An asparagine on a loop of the target, a Dabb family protein from Bacillota, forms the most distinctive part of this site, where several residues of an antibody Fv converge. Beside the loop lies a helical surface of mixed nonpolar and charged side chains. Every structure and effect described here is computed, and none has been confirmed by experiment.

Target sequence: MIKHIVFWRMKPEANGNDMHTNIKIAAEKLDEVAKQFPKLRSITHHTCIFSGAHYWDYVEEMEFDDLDALKEWAAFPPHKALHDFVESIRTERAAVDYEF

Starting Fv: VH: QVQLVQSGAEMKKPGASVKVSCKASGYTFTDSYIHWVRQAPGQGLEWMGWIYPKSGNTNYAQKFQDWVTMTRDTSINTAYMELRLRSDDTAVYYCARINGPRIRGAFADWGQGTLVTVSS VL: DIQMTQSPSFLSASVGDRVTITCRASQGIFDELAWYQQKPGKAPKLLIYAADNLQRGVPSRFGGSGSGTEFTLTISSLQPEDFATYYCQQGLIEPYTFGPGTKVEIK

Predicted structure:
Amino acid sequence: MIKHIVFWRMKPEANGNDMHTNIKIAAEKLDEVAKQFPKLRSITHHTCIFSGAHYWDYVEEMEFDDLDALKEWAAFPPHKALHDFVESIRTERAAVDYEF
Amino acid sequence: QVQLVQSGAEMKKPGASVKVSCKASGYTFTDSYIHWVRQAPGQGLEWMGWIYPKSGNTNYAQKFQDWVTMTRDTSINTAYMELRLRSDDTAVYYCARINGPRIRGAFADWGQGTLVTVSS
Amino acid sequence: DIQMTQSPSFLSASVGDRVTITCRASQGIFDELAWYQQKPGKAPKLLIYAADNLQRGVPSRFGGSGSGTEFTLTISSLQPEDFATYYCQQGLIEPYTFGPGTKVEIK
Repeated sequence: MIKHIVFWRMKPEANGNDMHTNIKIAAEKLDEVAKQFPKLRSITHHTCIFSGAHYWDYVEEMEFDDLDALKEWAAFPPHKALHDFVESIRTERAAVDYEF
Repeated sequence: QVQLVQSGAEMKKPGASVKVSCKASGYTFTDSYIHWVRQAPGQGLEWMGWIYPKSGNTNYAQKFQDWVTMTRDTSINTAYMELRLRSDDTAVYYCARINGPRIRGAFADWGQGTLVTVSS
Repeated sequence: DIQMTQSPSFLSASVGDRVTITCRASQGIFDELAWYQQKPGKAPKLLIYAADNLQRGVPSRFGGSGSGTEFTLTISSLQPEDFATYYCQQGLIEPYTFGPGTKVEIK
């Protein structure tokens, strides 16, 4: 199985919304896209409880069957639309992918 | 009742500036972004940018970045759009508001529009 | 930037006809699409938001559908007051962009 963990730092405002609203939109759309992709075994997302230079704002954790499932996810058109939205609201991205 | 009431029509020459006002009522002015959208005669609609009245923060479409300045006066619930005019800037200029979290990214409230005519 | 297209650019229809206008986005926008009606000399009026939600005060003959890249506005029984230009608009990612418009004439 593959674990995919992504951390985001967000713009304070984007698309006429504050950061909290934009994270909520991203989380809702992620949940909706995930229902359409059965090879995604599990998904969680959380907002950081702290702010500051050491902290990220938002984290997503996903589990896939294998590396091919992760590659299919990357090419999945509803996920592409989500990716484009998140690109418009974020400042930084960090990711860790590992087998387990 | 939400209302956005704009200043009257203007006639200007290229190189001049115009400052259009948008007075808001019927909601808490500092709670909503004010957007500006223009429409050239016989043409479609073009988004220009927004101001957030609480902070004064702005975001402009790249096309207008060096030409437009958006400001507000929270004491009189009024937003302003100032544009340094070129010959092709003849248009009706609208202020508009996205009404709450249910109507995301859609403009539920519009001002009546302000015609700005640029002639040499 | 997300480009929006509309089809047809103009149509003529009789009172009582069912009218369909199509809007396409250059990339996926989920359901973040709005429809506006604009009459000459007036500001645009919001009809539909989030692809298929009827704005308060809009007659029930107006309906929206679609998701992703293709969307439709339908007027189930065209009325004389529906003579206007109709615009779609994506509200997902700035710059917010509008379709070029569909002019509806009643004859």

Residues are numbered sequentially along each chain, not by an antibody scheme. Binder residues carry the label VH or VL, and unlabelled residues belong to the target.

The asparagine is N15, held by VL L92, E94 and Y96 of CDR-L3. VH Y33, W50 and N57 meet nearby E13. On the helices, CDR-L1 faces K29 and its neighbours, VL I93 lies against F85, and VH R104 pairs with E28. Each variant is built on, and compared with, the best design so far, called the template.

## Variant 1: VL F30L and I93L

VL F30, in CDR-L1, rests against K29, V33, A81 and L82, while VL I93, in CDR-L3, touches D84, F85 and S88. With leucine at both positions, predicted binding gets far worse. No reliable bound arrangement emerges, so new contacts cannot be described. Both side chains remain nonpolar, which suggests that shape matters, but the pair does not reveal which mutation is responsible.

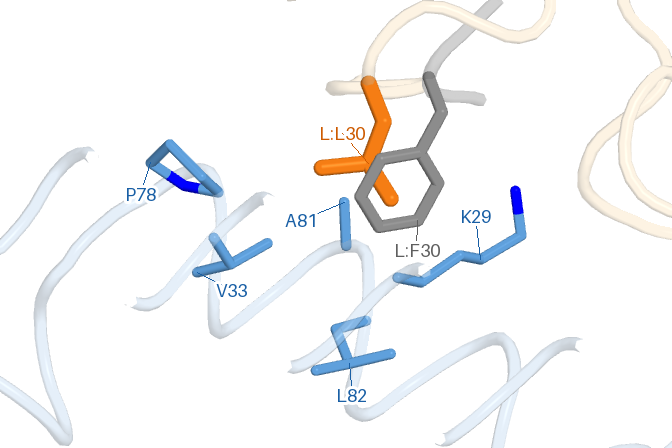
VL F30L beside K29, V33, P78, A81 and L82, with the old side chain gray, the new one orange and target residues blue. Each close-up shows one of several predicted models, with close polar atoms joined by dashes; only those that persist from model to model count as bonds in the text.

## Variant 2: VH Y33M

VH Y33, in CDR-H1, hydrogen bonds to E13 and lies against E13, G16 and N17. The methionine variant is predicted to be comparable to the template and is not kept. Methionine covers the same residues without the hydrogen bond, so packing is probably the main job of this position.

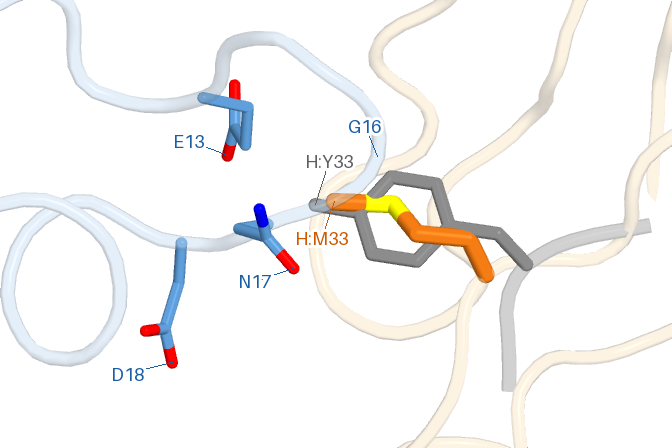
VH Y33M with target residues E13, G16, N17 and D18.

## Variant 3: VL L92F

VL L92 touches F85 and makes a backbone hydrogen bond to N15. In the prediction, the binder with VL L92F roughly matches the template, which is retained. The ring reaches K29 and A81 as well as F85, but the bond to N15 disappears. Wider packing and the lost bond may offset each other.

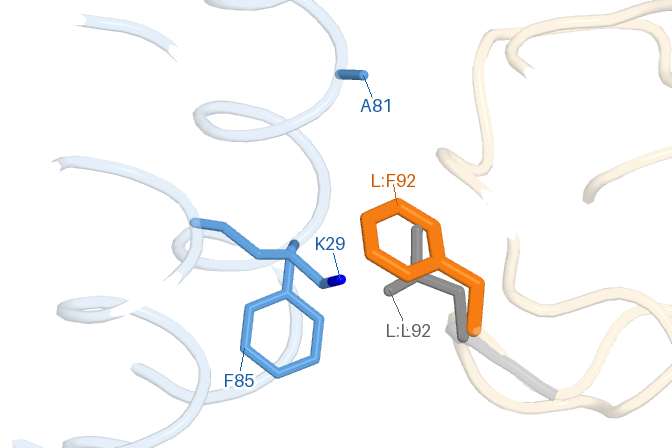
VL L92F with target residues K29, A81 and F85.

## Variant 4: VL I93L and Y96L

Both mutations fall in CDR-L3, where VL I93 meets D84, F85 and S88, and VL Y96 lies against N15 and hydrogen bonds to its backbone. Predicted binding drops sharply, and the Fv has no dependable placement. Leucine cannot replace the tyrosine's hydrogen bond, and it branches farther from the backbone than isoleucine does. Either difference could be costly.

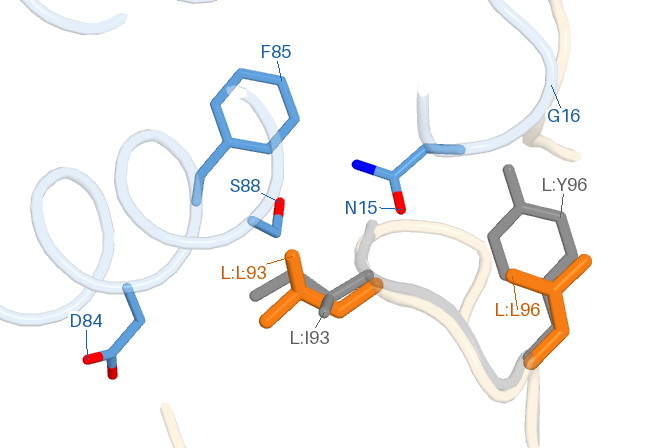
VL I93L and Y96L, overlaid on the template's pose, with N15, G16, D84, F85 and S88.

## Variant 5: VL F30D

Here aspartate replaces the VL F30 ring that contacts K29, V33, A81 and L82. This variant is predicted to be a much weaker binder than the template, and its position on the target is uncertain. Although K29 offers a positive charge, the rest of the patch is nonpolar. A short carboxylate would probably leave it uncovered and be poorly hydrated there.

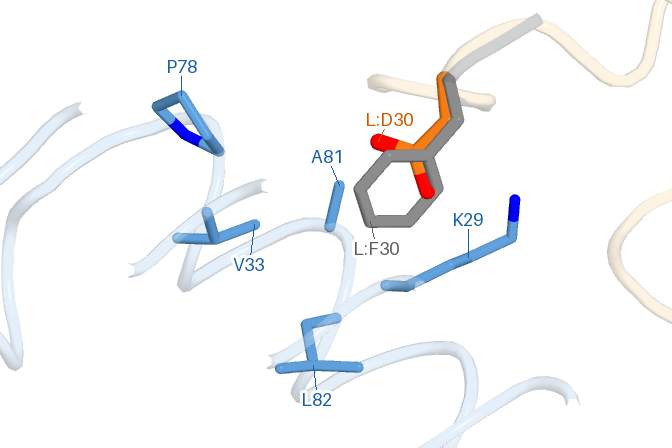
VL F30D, overlaid on the template's pose, with K29, V33, P78, A81 and L82.

## Variant 6: VH Y52K and VL I93A

VH Y52, in CDR-H2, only grazes E13, whereas VL I93 sits against D84, F85 and S88. The double mutant falls far short of the template in predicted binding and yields no trustworthy complex. Alanine removes most of the side chain facing F85, a plausible cause, though the lysine may also contribute.

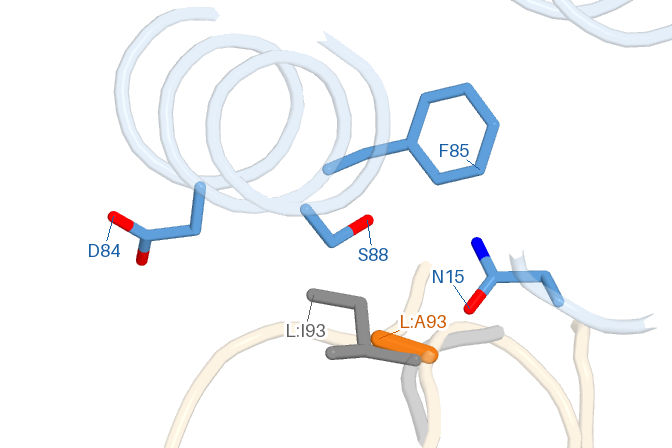
VL I93A with target residues N15, D84, F85 and S88.

## Variant 7: VL G28L

VL G28, in CDR-L1, makes only glancing contact with A81. With leucine here, predicted binding gets much worse, and no clear binding mode remains. Leucine may crowd the target, or the loop may need a backbone conformation that glycine adopts more easily. Little contact does not necessarily mean spare room.

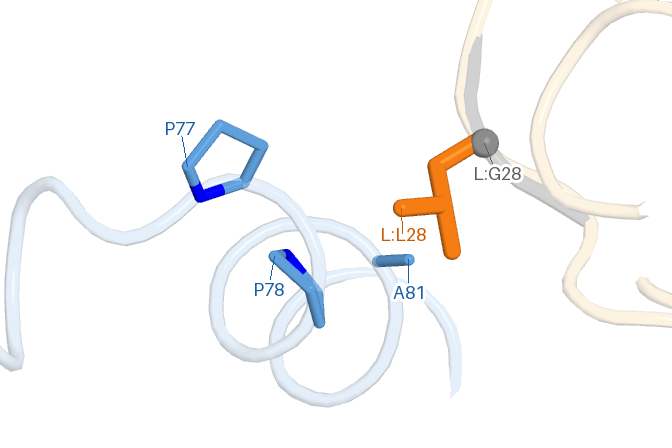
VL G28L, overlaid on the template's pose, with P77, P78 and A81.

## Variant 8: VL F30Y

This mutation adds a hydroxyl to the ring lying against K29, V33, A81 and L82. The variant is predicted to bind far more weakly than the template, and its docking is unresolved. Aromatic character alone appears insufficient. The hydroxyl may not fit, or may be buried without a partner.

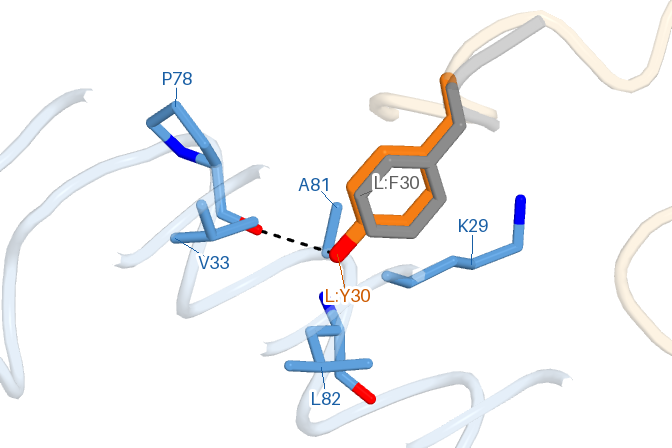
VL F30Y with target residues K29, V33, P78, A81 and L82.

## Variant 9: VL F30Y and D31E

Tyrosine again replaces VL F30 on its helical patch, while VL D31, which forms a salt bridge with K29, becomes the longer glutamate. The binder is predicted to underperform the template badly, again without a credible complex. Since VL F30Y alone causes a large loss, this shows only that glutamate does not rescue it.

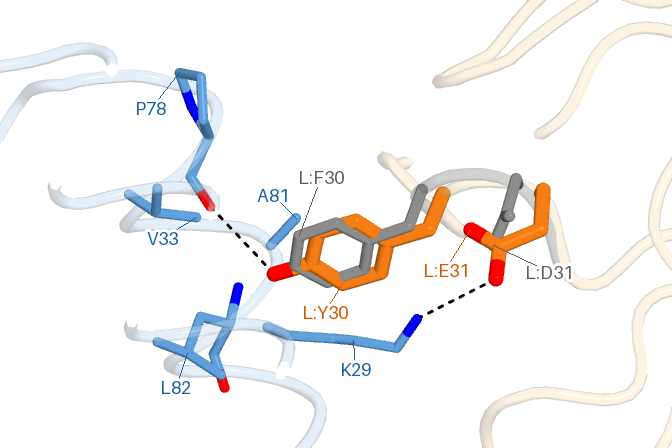
VL F30Y and D31E with target residues K29, V33, P78, A81 and L82.

## Variant 10: VH Y52F and VL E32D

VH Y52 brushes E13, and VL E32, in CDR-L1, both leans on K29 and forms a salt bridge with it. With these mutations, predicted binding stays about where it was, and the template is unchanged.

VH F52 still only brushes E13. VL D32 keeps the salt bridge but loses the packing, while VL L92 now touches K29 and gives up its bond to N15. The salt bridges from VH R104 to E28 and from VL D31 to K29 also vanish, suggesting that these polar contacts can rearrange at little net cost.

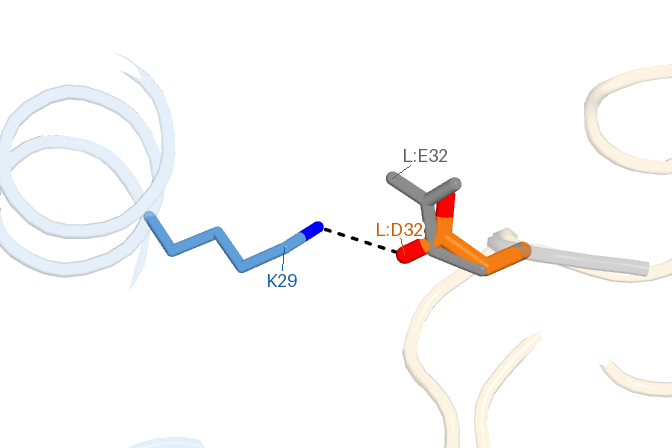
VL E32D with target residue K29.

## Variant 11: VL F30L

Leucine now replaces VL F30, against K29, V33, A81 and L82, with no accompanying mutation. The result is a far weaker predicted binder, with no well-defined placement. This mutation is therefore sufficient to explain variant 1. Taken with aspartate and tyrosine, it suggests that the patch needs a side chain that is large, flat and wholly nonpolar.

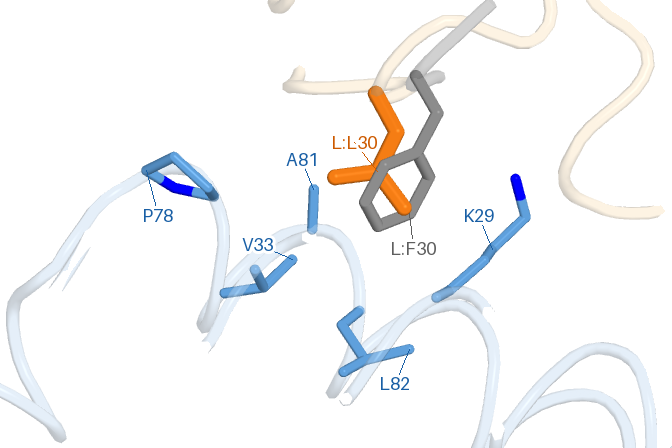
VL F30L with target residues K29, V33, P78, A81 and L82.

## Variant 12: VL Q55E and E94D

VL Q55, in CDR-L2, has no persistent contact with the target. VL E94 lies against N15, hydrogen bonds to it through its own backbone, and bonds to the backbone of N15 and G16. This variant is predicted to outbind the template, and both mutations are carried forward.

VL D94 keeps the N15 contacts but not the bond to G16, and VL E55 remains out of contact. VH S55 gains a hydrogen bond to E13, while VH W50 loses touch with E13 and VL F30 with V33. The shorter acid may let the target loop settle differently, but the two mutations are not separated.

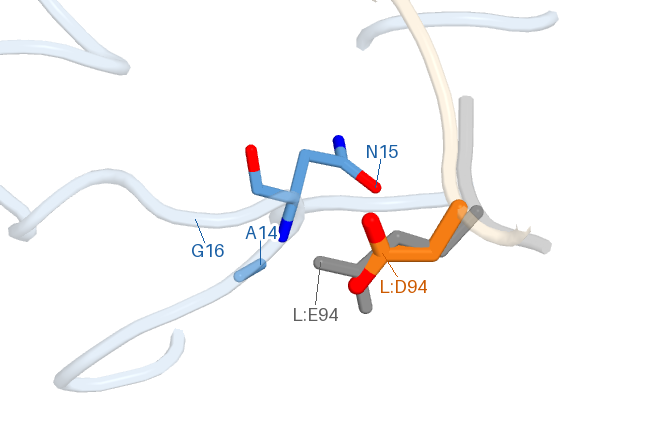
VL E94D with target residues A14, N15 and G16.

## Variant 13: VH S32N and T58A

Neither VH S32, in CDR-H1, nor VH T58, in CDR-H2, makes lasting contact with the target. After mutation, predicted binding is essentially unchanged, and the pair is not kept. The new side chains also stay clear of the target, which probably explains the neutral result.

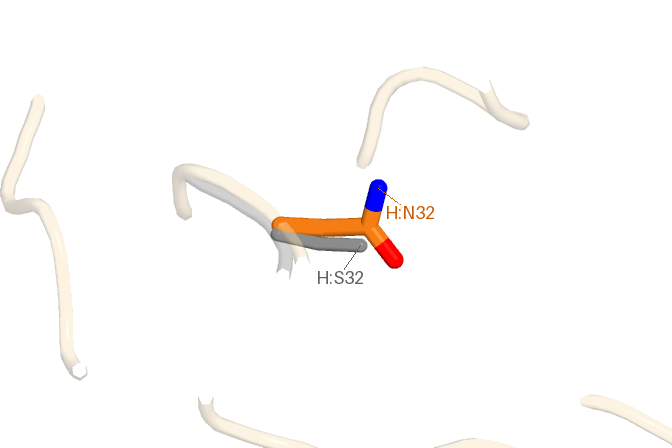
VH S32N, with no target residue close enough to be drawn.

## Variant 14: VH Y33F

In the current template, VH Y33 covers E13, G16 and N17 and hydrogen bonds to E13 and to the backbone of N17 and D18. The phenylalanine variant is a stronger predicted binder and becomes the template.

The ring retains its packing without those bonds, and VH W50 gains contact with E13 and A14. A buried hydroxyl must give up its water, and its new bonds may not repay that cost. Methionine also lacks the hydroxyl but was neutral in the starting design, so the rigid ring may help too.

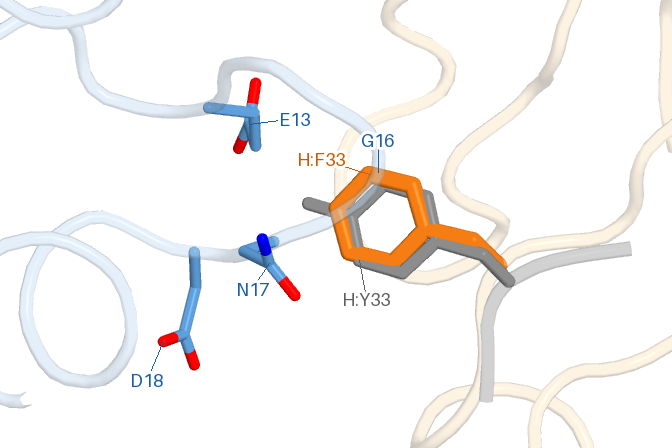
VH Y33F with target residues E13, G16, N17 and D18.

## Variant 15: VL E32F and L92F

VL E32 contacts K29 through packing and a salt bridge, while VL L92 touches F85 and bonds through its backbone to N15. The binder with both phenylalanines is predicted to outperform the template and replaces it.

VL F32 leaves K29 for I25, which VH R104 no longer touches. VL F92 meets A81 and F85, this time preserving the bond to N15. Added nonpolar coverage plausibly outweighs the lost salt bridge. VL L92F alone was neutral on an earlier template, so the gain could come from VL F32, the pairing or the changed background.

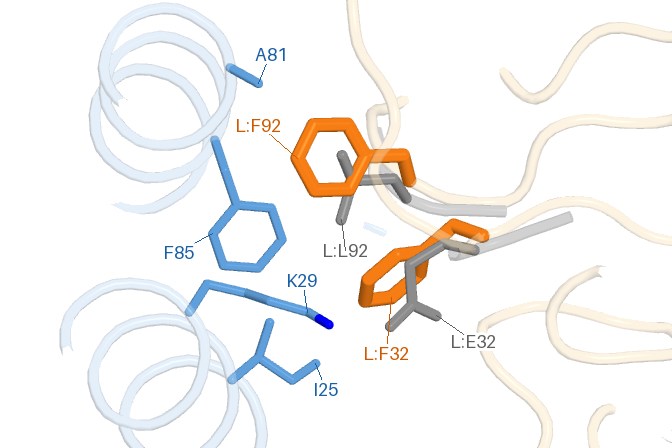
VL L92F and E32F with target residues I25, K29, A81 and F85.

## Variant 16: VH F33Y and VL D94E

These mutations restore starting residues in place of VH F33, which covers E13, G16 and N17, and VL D94, which holds N15. Predicted binding gets far worse, so the template stands.

The tyrosine recovers its hydrogen bonds, the glutamate again reaches G16, and VL F32 touches K29. However, VH W50 loses A14 and VH S55 loses its bond to E13. The result agrees with variants 12 and 14, and suggests that the fit around this loop matters more than additional hydrogen bonds.

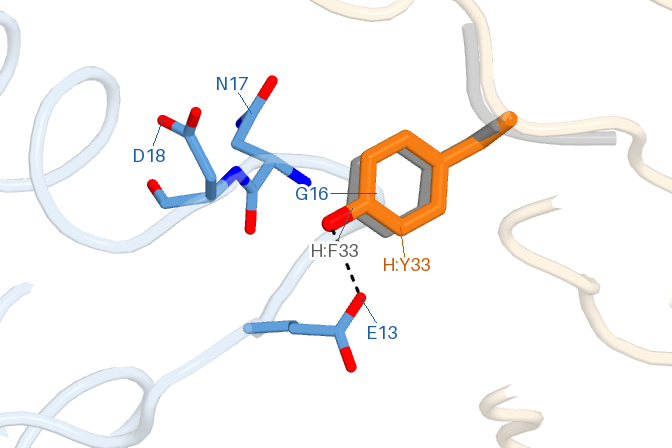
VH F33Y with target residues E13, G16, N17 and D18.

## Variant 17: VH F33H and Y52K

VH F33 lies over E13, G16 and N17, and VH Y52 now rests against E13. The double mutant is a much weaker predicted binder and is set aside.

VH H33 touches G16 and N17 and bonds to the G16 backbone, but no longer covers E13. VH K52 contacts E13 and forms a salt bridge with it, while the bond from VH S55 is lost. The new polar contacts may not make up for the aromatic packing removed, although neither mutation can be blamed individually.

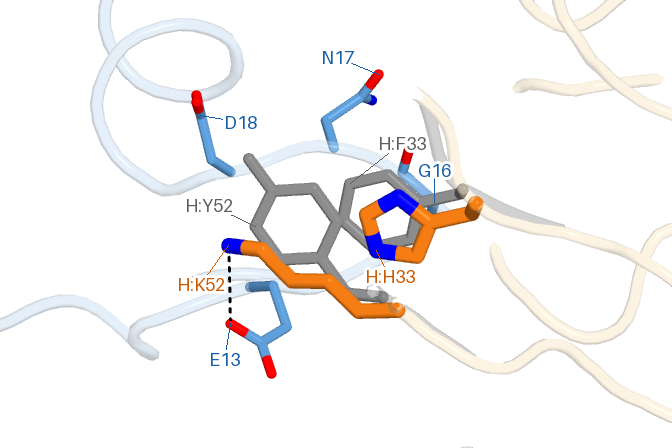
VH F33H and Y52K with target residues E13, G16, N17 and D18.

## The best design

Variant 15 is the best overall, carrying VH Y33F and VL E32F, Q55E, L92F and E94D. Its interface is modelled with confidence, and its predicted binding is far better than that of the starting Fv.

Final Fv: VH: QVQLVQSGAEMKKPGASVKVSCKASGYTFTDSFIHWVRQAPGQGLEWMGWIYPKSGNTNYAQKFQDWVTMTRDTSINTAYMELRLRSDDTAVYYCARINGPRIRGAFADWGQGTLVTVSS VL: DIQMTQSPSFLSASVGDRVTITCRASQGIFDFLAWYQQKPGKAPKLLIYAADNLERGVPSRFGGSGSGTEFTLTISSLQPEDFATYYCQQGFIDPYTFGPGTKVEIK

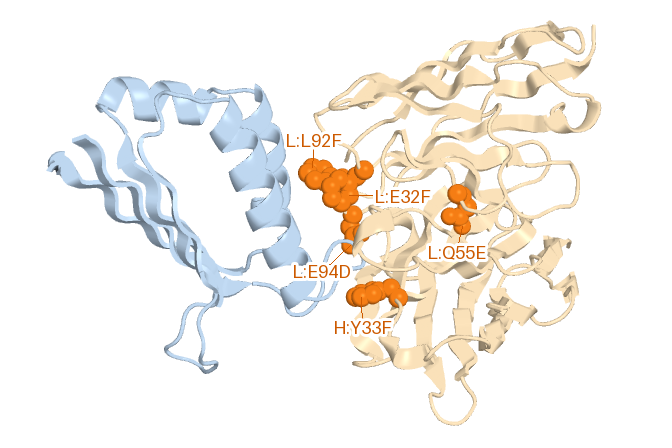
The final complex, with the target pale blue, the binder pale orange and side chains that differ from the start as orange spheres.

## What the target favors

On the helices, the predictions favor nonpolar coverage. The clearest requirement is phenylalanine at VL 30, against K29, V33, A81 and L82, where leucine, tyrosine and aspartate should be avoided. VL G28 should not be enlarged to leucine. Phenylalanines at VL 32 and 92 are favored as a pair, covering I25, A81 and F85. Isoleucine is the prudent choice at VL 93, although it was only ever changed alongside another residue.

On the loop, the predictions favor phenylalanine over tyrosine at VH 33, with VH W50, Y52, S55 and N57 around E13. N15 is held by the backbone of VL 92 and by VL D94 and Y96, with aspartate apparently preferable to glutamate, though never tested alone. Salt bridges from VL D31 to K29 and VH R104 to E28 remain but appear negotiable. Above all, the predictions discourage giving up well-fitted nonpolar packing for an extra hydrogen bond or charge pair.